# Designing a minibinder against a DUF4326 domain-containing protein

The surface covered on this target, a DUF4326 domain-containing protein from Pseudomonadota, consists mostly of loops. It includes a proline and a glycine flanked by arginines, with acidic and aromatic residues nearby. A helical minibinder of 67 residues lies across it, using its first, second and fourth helices.

Target sequence: MTPQRIVLSRRAGFDLQALSHALNGLPAQSVARPGRWGNPFTIDDVVAELGVDGAKAQAEAVARYSRWVRGELVMERAPPALEEIRAALAGRNLACWCKAGTPCHADTLIALANA

Starting binder sequence: MSSEERKEYLMAIEVYDKYYEKMDKLKDEVQTMSKEEALRKMLEKKKELPEKDREGFLLFIKFFLEQ

Co-folded model of the target and the binder:
């Protein structure tokens, strides 16, 4: 069973854990902001900084997240350590608001947690 | 985020990490609710926290509802 992304929804009837189990039998974990696993690099900040459209801003926010967790970009808050990522997120489907097929820091976390 | 918002976010995450298992359950429970219902639920949960942690929890609520 390979951990997958799940798109969060506020539609009535959405049940994250039920959907995750039906998908591939794995439990789910939200990695959306706010929370320990949220991407601190927001799309809005990138749009404001670079003047790019939302799609490019989303890709850049995720690229910044990847650099941050690898220690290549420094912020006031230290990134989660690889050991913490593995302990908490391995073997779980990871959920965020990002649309299917678009860049998401959940992809970075899935790769790191299950490597 | 402004410098002030970043400090607030760090306070929210500090409380989240302190009560990680409870916060994950709460987040899962409220993420499918309307924002009004989520707020009401989270304010009741706030009463269960020690006073010293309530400010950070309120900041978590703020950021959660802004999503």
């Amino acid at each position: 069973m390979t951990p997958q992304r799940i798109v969060l929804s506020r539609r009535a009837g959405f049940d994250l854990q039920a959907l995750s189990h039906a998908l591939n039998g794995l439990p789910a974990q939200s990695v959306a902001r706010p929370g320990r696993w949220g991407n601190p690099f927001t799309i809005d900040d990138v749009v404001a900084e670079l003047g790019v459209d939302g799609a490019k801003a989303q890709a850049e926010a995720v690229a910044r997240y990847s650099r941050w967790v690898r220690g290549e970009l420094v912020m006031e808050r230290a990134p989660p350590a690889l050991e913490e990522i593995r302990a908490a997120l391995a073997g779980r489907n990871l959920a965020c608001w990002c649309k299917a097929g678009t860049p998401c820091h959940a992809d970075t976390l899935i790769a790191l947690a299950n490597a | 985020m402004s410098s002030e918002e970043r400090k607030e976010y760090l306070m929210a995450i500090e409380v989240y990490d302190k009560y990680y298992e409870k916060m994950d359950k709460l987040k899962d429970e409220v993420q499918t609710m309307s924002k009004e219902e989520a707020l009401r639920k989270m304010l009741e949960k706030k009463k269960e926290l020690p006073e010293k942690d309530r400010e950070g929890f309120l900041l978590f609520i703020k950021f959660f509802l802004e999503q």

Every structure and every effect on binding described here is computed, not measured. Each trial makes one mutation in the parent sequence, meaning the best design so far, and is compared with that parent.

1. What happens on mutating isoleucine 13 to methionine, where the binder's first helix rests against target Pro34, Gly35 and Arg77? The variant is predicted to bind more tightly and becomes the parent sequence. Methionine touches the same residues, so the contacts alone do not explain the gain. Its longer, unbranched side chain may follow the loop surface more closely.

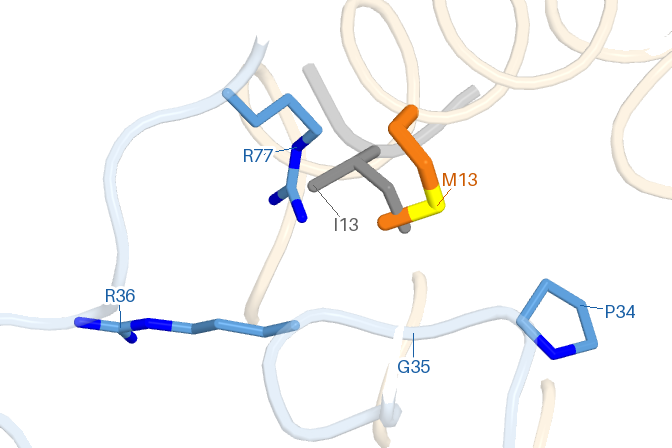
Isoleucine 13 to methionine, with the old side chain gray, the new one orange, and target Pro34, Gly35, Arg36 and Arg77 blue. Dashes in these pictures mark polar contacts in a single prediction; the description keeps to bonds found in a majority of the models.

2. Lys27, in the binder's second helix, hydrogen bonds to the backbone of target Ala32 and Pro34. How does lysine 27 to histidine fare? Predicted binding is weaker, so lysine stays. The binder adopts a different pose, with histidine against target Gly35 and Arg36 and hydrogen bonded to the latter's backbone. Histidine is probably too short to reach lysine's partners.

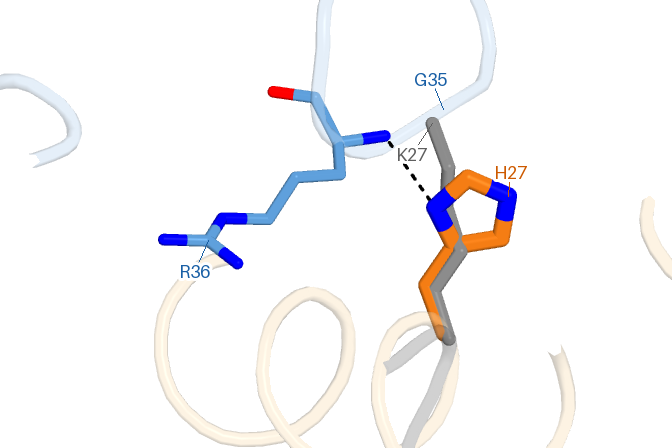
Lysine 27 to histidine beside target Gly35 and Arg36, with the old binder laid onto the new pose.

3. In the binder's first helix, Tyr9 lies against target Arg33 and Pro34 and hydrogen bonds to that arginine. What follows from tyrosine 9 to glutamate? The mutation is predicted to be strongly deleterious and is dropped. No reliable bound arrangement emerges. Although glutamate could in principle pair with arginine, its charge apparently cannot replace the ring's broad packing surface.

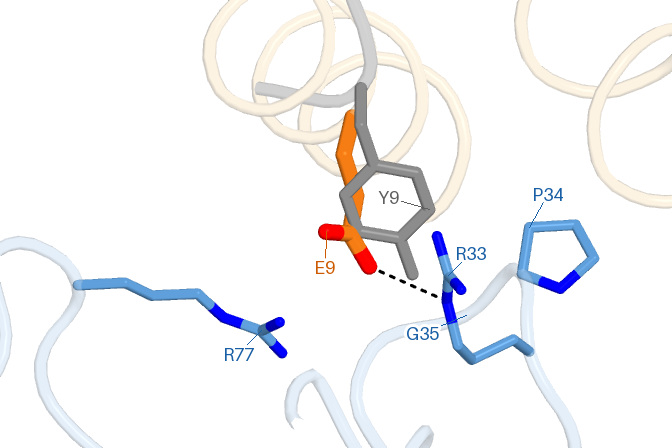
Tyrosine 9 to glutamate, with target Arg33, Pro34, Gly35 and Arg77.

4. Asp24, in the binder's second helix, only grazes target Trp37. What does aspartate 24 to phenylalanine do? This variant is predicted to bind far more weakly, and aspartate is kept. Its placement on the target is too uncertain to show why, though the bulky ring may not fit here.

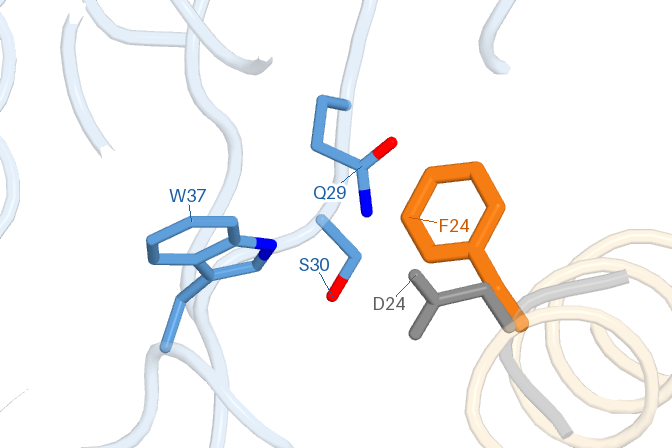
Aspartate 24 to phenylalanine, laid onto the earlier design's pose, with target Gln29, Ser30 and Trp37.

5. The binder begins with a loop residue whose backbone hydrogen bonds to target Asp45. Does methionine 1 to arginine make a difference? The mutation is predicted to be neutral, leaving the parent sequence unchanged. Arginine finds no lasting partner despite the target's acidic residue, which suggests that the original bond contributes little.

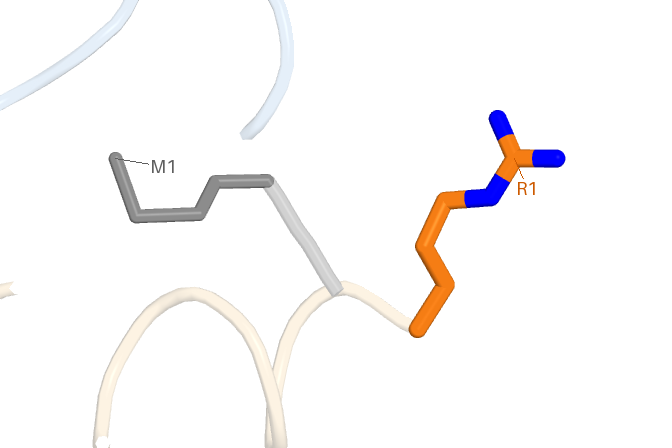
Methionine 1 to arginine, with the old binder laid onto the new pose and no target residue close enough to draw.

6. What about tyrosine 9 to isoleucine, replacing the ring that meets target Arg33 and Pro34 with a branched hydrocarbon? The variant is predicted to bind more weakly and is set aside. Isoleucine still touches Arg33 but loses the hydrogen bond and the Pro34 contact. Among other rearrangements, binder Leu10 gains target Met75, binder Lys27 loses its bond to target Pro34, and binder Glu5 approaches the like-charged target Asp44. Hydrophobicity alone seems insufficient here.

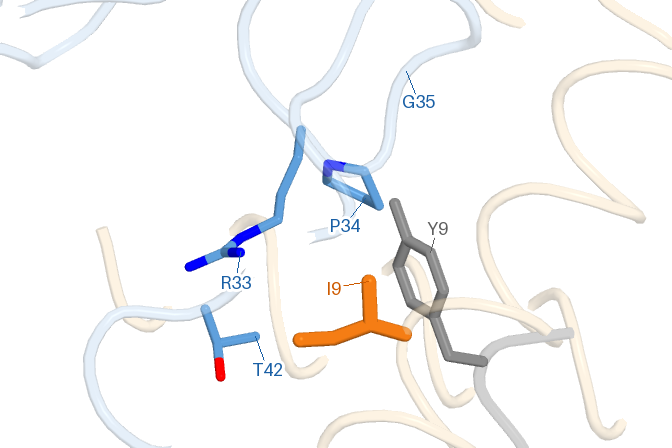
Tyrosine 9 to isoleucine, with target Arg33, Pro34, Gly35 and Thr42.

7. Binder Met13 sits against target Pro34, Gly35 and Arg77. How does the interface respond to methionine 13 to glutamate? Predicted binding falls sharply, so methionine remains. The variant has no dependable pose. Burying a charge against proline and glycine probably costs more than pairing with the arginine could repay.

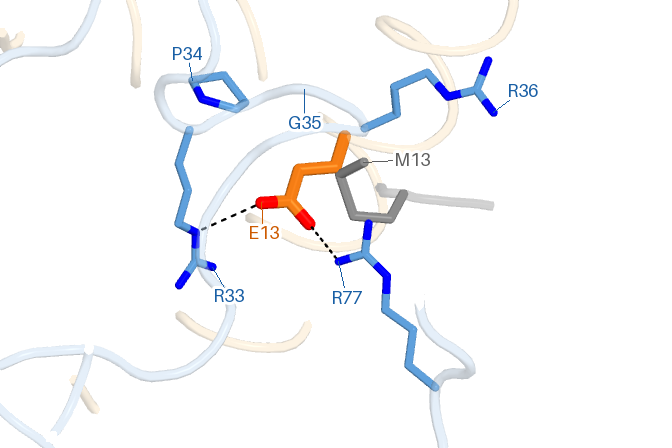
Methionine 13 to glutamate, with target Arg33, Pro34, Gly35, Arg36 and Arg77.

8. Arg6, in the binder's first helix, forms a salt bridge with target Asp45. What is the effect of arginine 6 to isoleucine? It is predicted to be deleterious and is not carried forward. Isoleucine makes no persistent contact, and a new one between binder Gln67 and target Arg33 apparently fails to offset the lost charge pair.

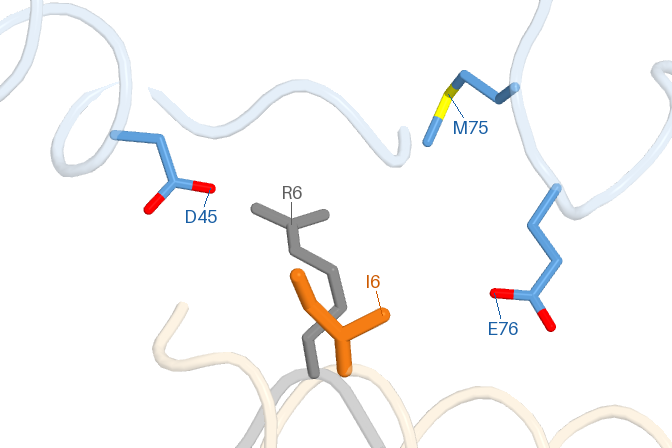
Arginine 6 to isoleucine, with target Asp45, Met75 and Glu76.

9. At the end of the binder's second helix, Gln31 leans on target Leu8. What comes of glutamine 31 to glutamate? The variant is predicted to bind far more tightly and becomes the parent sequence. Glutamate keeps that contact, hydrogen bonds to target Ser30, and bonds through its backbone to target Arg10. The backbone of binder Met33 also bonds to Arg10, while target Pro34 gains contact with binder Lys27 and loses it with binder Met13. A carboxylate is a strong hydrogen bond acceptor and may anchor this end of the helix.

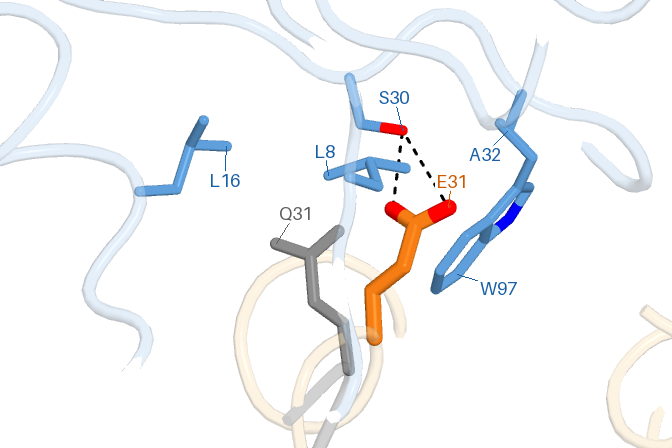
Glutamine 31 to glutamate, with target Leu8, Leu16, Ser30, Ala32 and Trp97.

10. Binder Met13 now touches target Gly35 and Arg77. Where does methionine 13 to valine lead? Much weaker binding is predicted, and methionine stays. Valine reaches only Arg77, and the recently gained contacts of binder Lys27 and Met33 disappear. Together with the isoleucine and glutamate results, this suggests a need for a long, uncharged side chain.

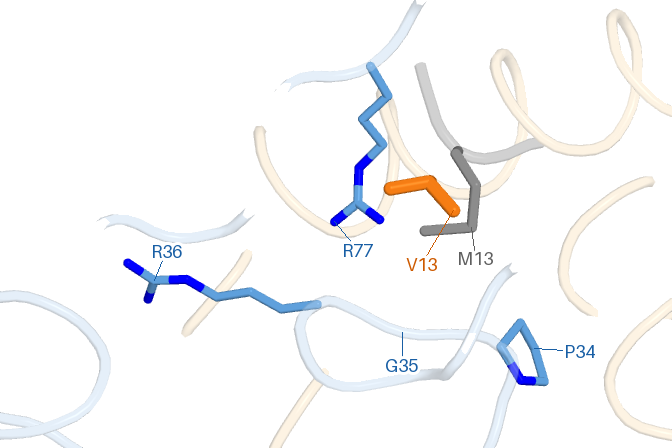
Methionine 13 to valine, with target Pro34, Gly35, Arg36 and Arg77.

11. With the backbone of binder Met1 still bonded to target Asp45, what does methionine 1 to tyrosine bring? Predicted binding is about the same, so the parent sequence stands. Tyrosine keeps the backbone bond, hydrogen bonds to target Arg33 and touches target Thr42. These added contacts yield no clear gain, perhaps because a chain end is mobile.

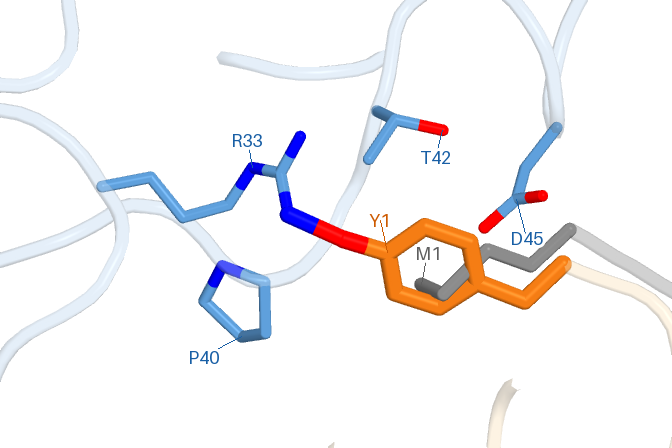
Methionine 1 to tyrosine, with target Arg33, Pro40, Thr42 and Asp45.

12. Binder Lys27 now lies along target Pro34 while bonding to the backbone there and at target Ala32. How does lysine 27 to glutamate compare? It is predicted to be severely deleterious, and lysine is retained. The binder cannot be placed with confidence. Lysine can donate hydrogen bonds to backbone carbonyls, whereas glutamate cannot and would probably be repelled by them.

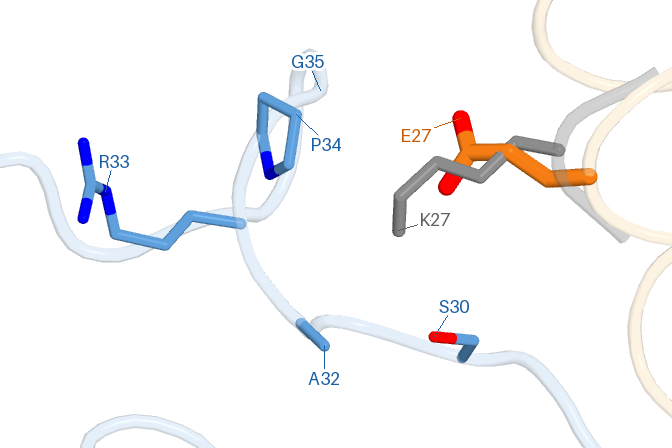
Lysine 27 to glutamate, laid onto the earlier design's pose, with target Ser30, Ala32, Arg33, Pro34 and Gly35.

13. From the binder's fourth helix, Phe63 presses on target Pro34. What happens with phenylalanine 63 to isoleucine? The variant is predicted to bind far more weakly and is discarded. Isoleucine holds no stable contact and the pose shifts, separating binder Arg6, Tyr16 and Gln67 from target Asp45, Arg36 and Trp97, respectively. Aromatic rings pack well against proline, and this one may help seat the whole binder.

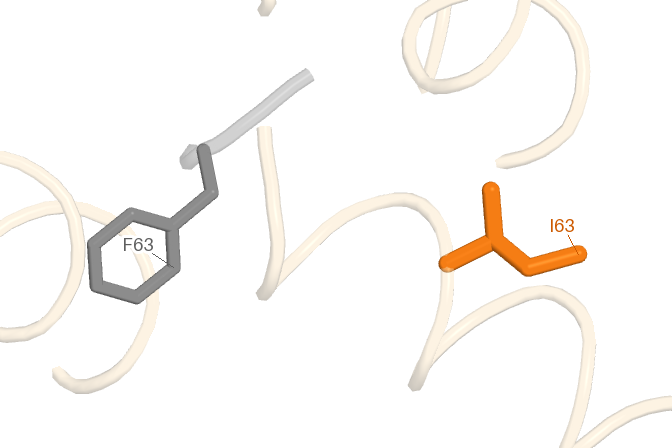
Phenylalanine 63 to isoleucine, with the old binder laid onto the new pose and no target residue close enough to draw.

14. In the current parent sequence, Tyr9 rests on target Arg33. What does tyrosine 9 to glutamine, polar but uncharged, produce? Binding is predicted to weaken, so tyrosine is kept. Glutamine merely brushes target Arg33 and Pro40, and binder Arg6 loses its salt bridge to target Asp45. As with glutamate and isoleucine, the missing ring is the likely cause.

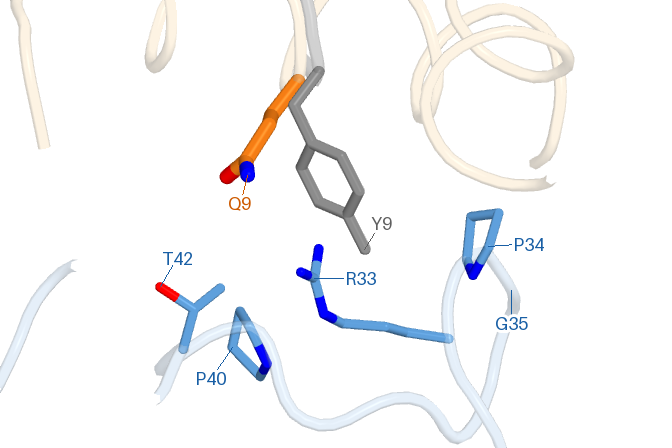
Tyrosine 9 to glutamine, with target Arg33, Pro34, Gly35, Pro40 and Thr42.

15. What of methionine 1 to serine, shrinking the residue whose backbone bonds to target Asp45? The mutation is predicted to be beneficial and joins the parent sequence. Serine itself has no consistent target contact, although binder Phe64 now reaches target Arg10. The local contacts do not explain the gain, which may be indirect.

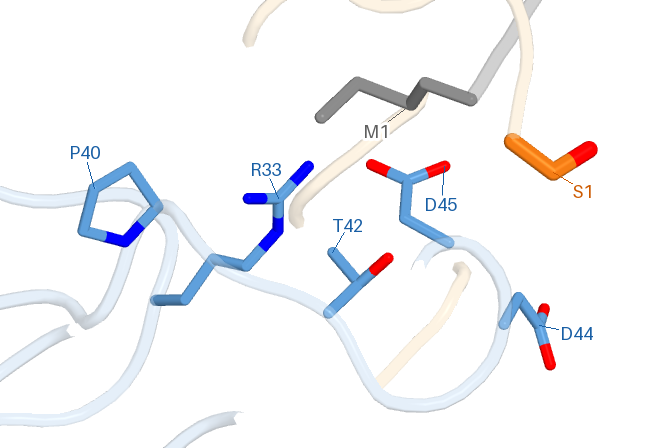
Methionine 1 to serine, with target Arg33, Pro40, Thr42, Asp44 and Asp45.

16. Phe64, in the binder's fourth helix, contacts target Arg10 and Pro34. What results from phenylalanine 64 to tyrosine, which adds a hydroxyl? The variant is predicted to bind much more weakly, so phenylalanine stays. Tyrosine keeps Pro34 but loses Arg10. Binder Lys27 also loses a hydrogen bond to target Ser30 and its packing against target Pro34 and Gly35. The hydroxyl may crowd a closely fitted region.

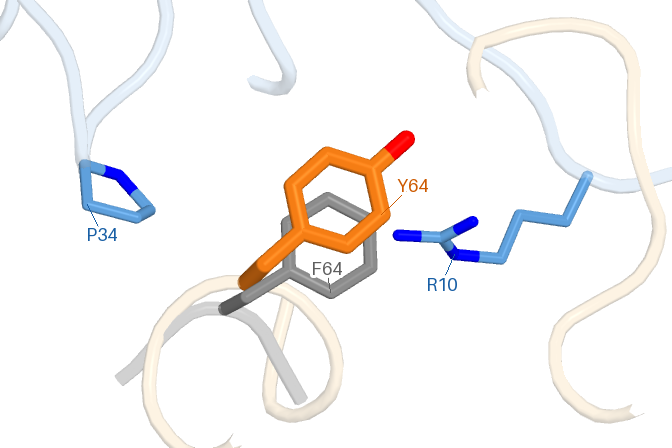
Phenylalanine 64 to tyrosine, with target Arg10 and Pro34.

The best design combines isoleucine 13 to methionine, glutamine 31 to glutamate and methionine 1 to serine. It is predicted to bind far more tightly than the starting design, with a confidently modelled interface.

Final binder sequence: SSSEERKEYLMAMEVYDKYYEKMDKLKDEVETMSKEEALRKMLEKKKELPEKDREGFLLFIKFFLEQ

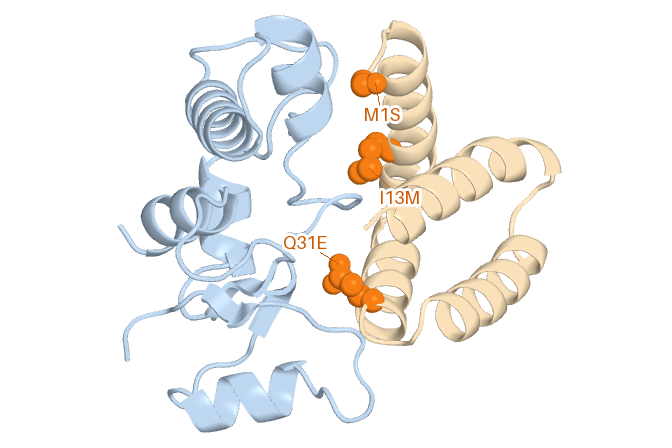
The whole final complex, with the target pale blue, the binder pale orange, and side chains that differ from the start as orange spheres.

The predictions favor a binder that surrounds the target loop from Ala32 to Arg36, with the rings of binder Tyr9, Phe60, Phe63 and Phe64 gathered around target Pro34, although Phe60 is untested. Binder position 13 does best with a long, uncharged methionine against target Gly35 and Arg77, and position 27 with a lysine that reaches the loop's backbone. Glutamate is favored at position 31, beside target Ser30. Arginine is preferred to isoleucine at position 6, and serine leads at position 1, though neither holds a steady contact in the final complex.

The same predictions argue against glutamate at binder positions 9, 13 and 27, shorter side chains at 13 and 27, and removing the ring at 9 or 63. They also disfavor a bulky phenylalanine at position 24, and even one added hydroxyl at position 64.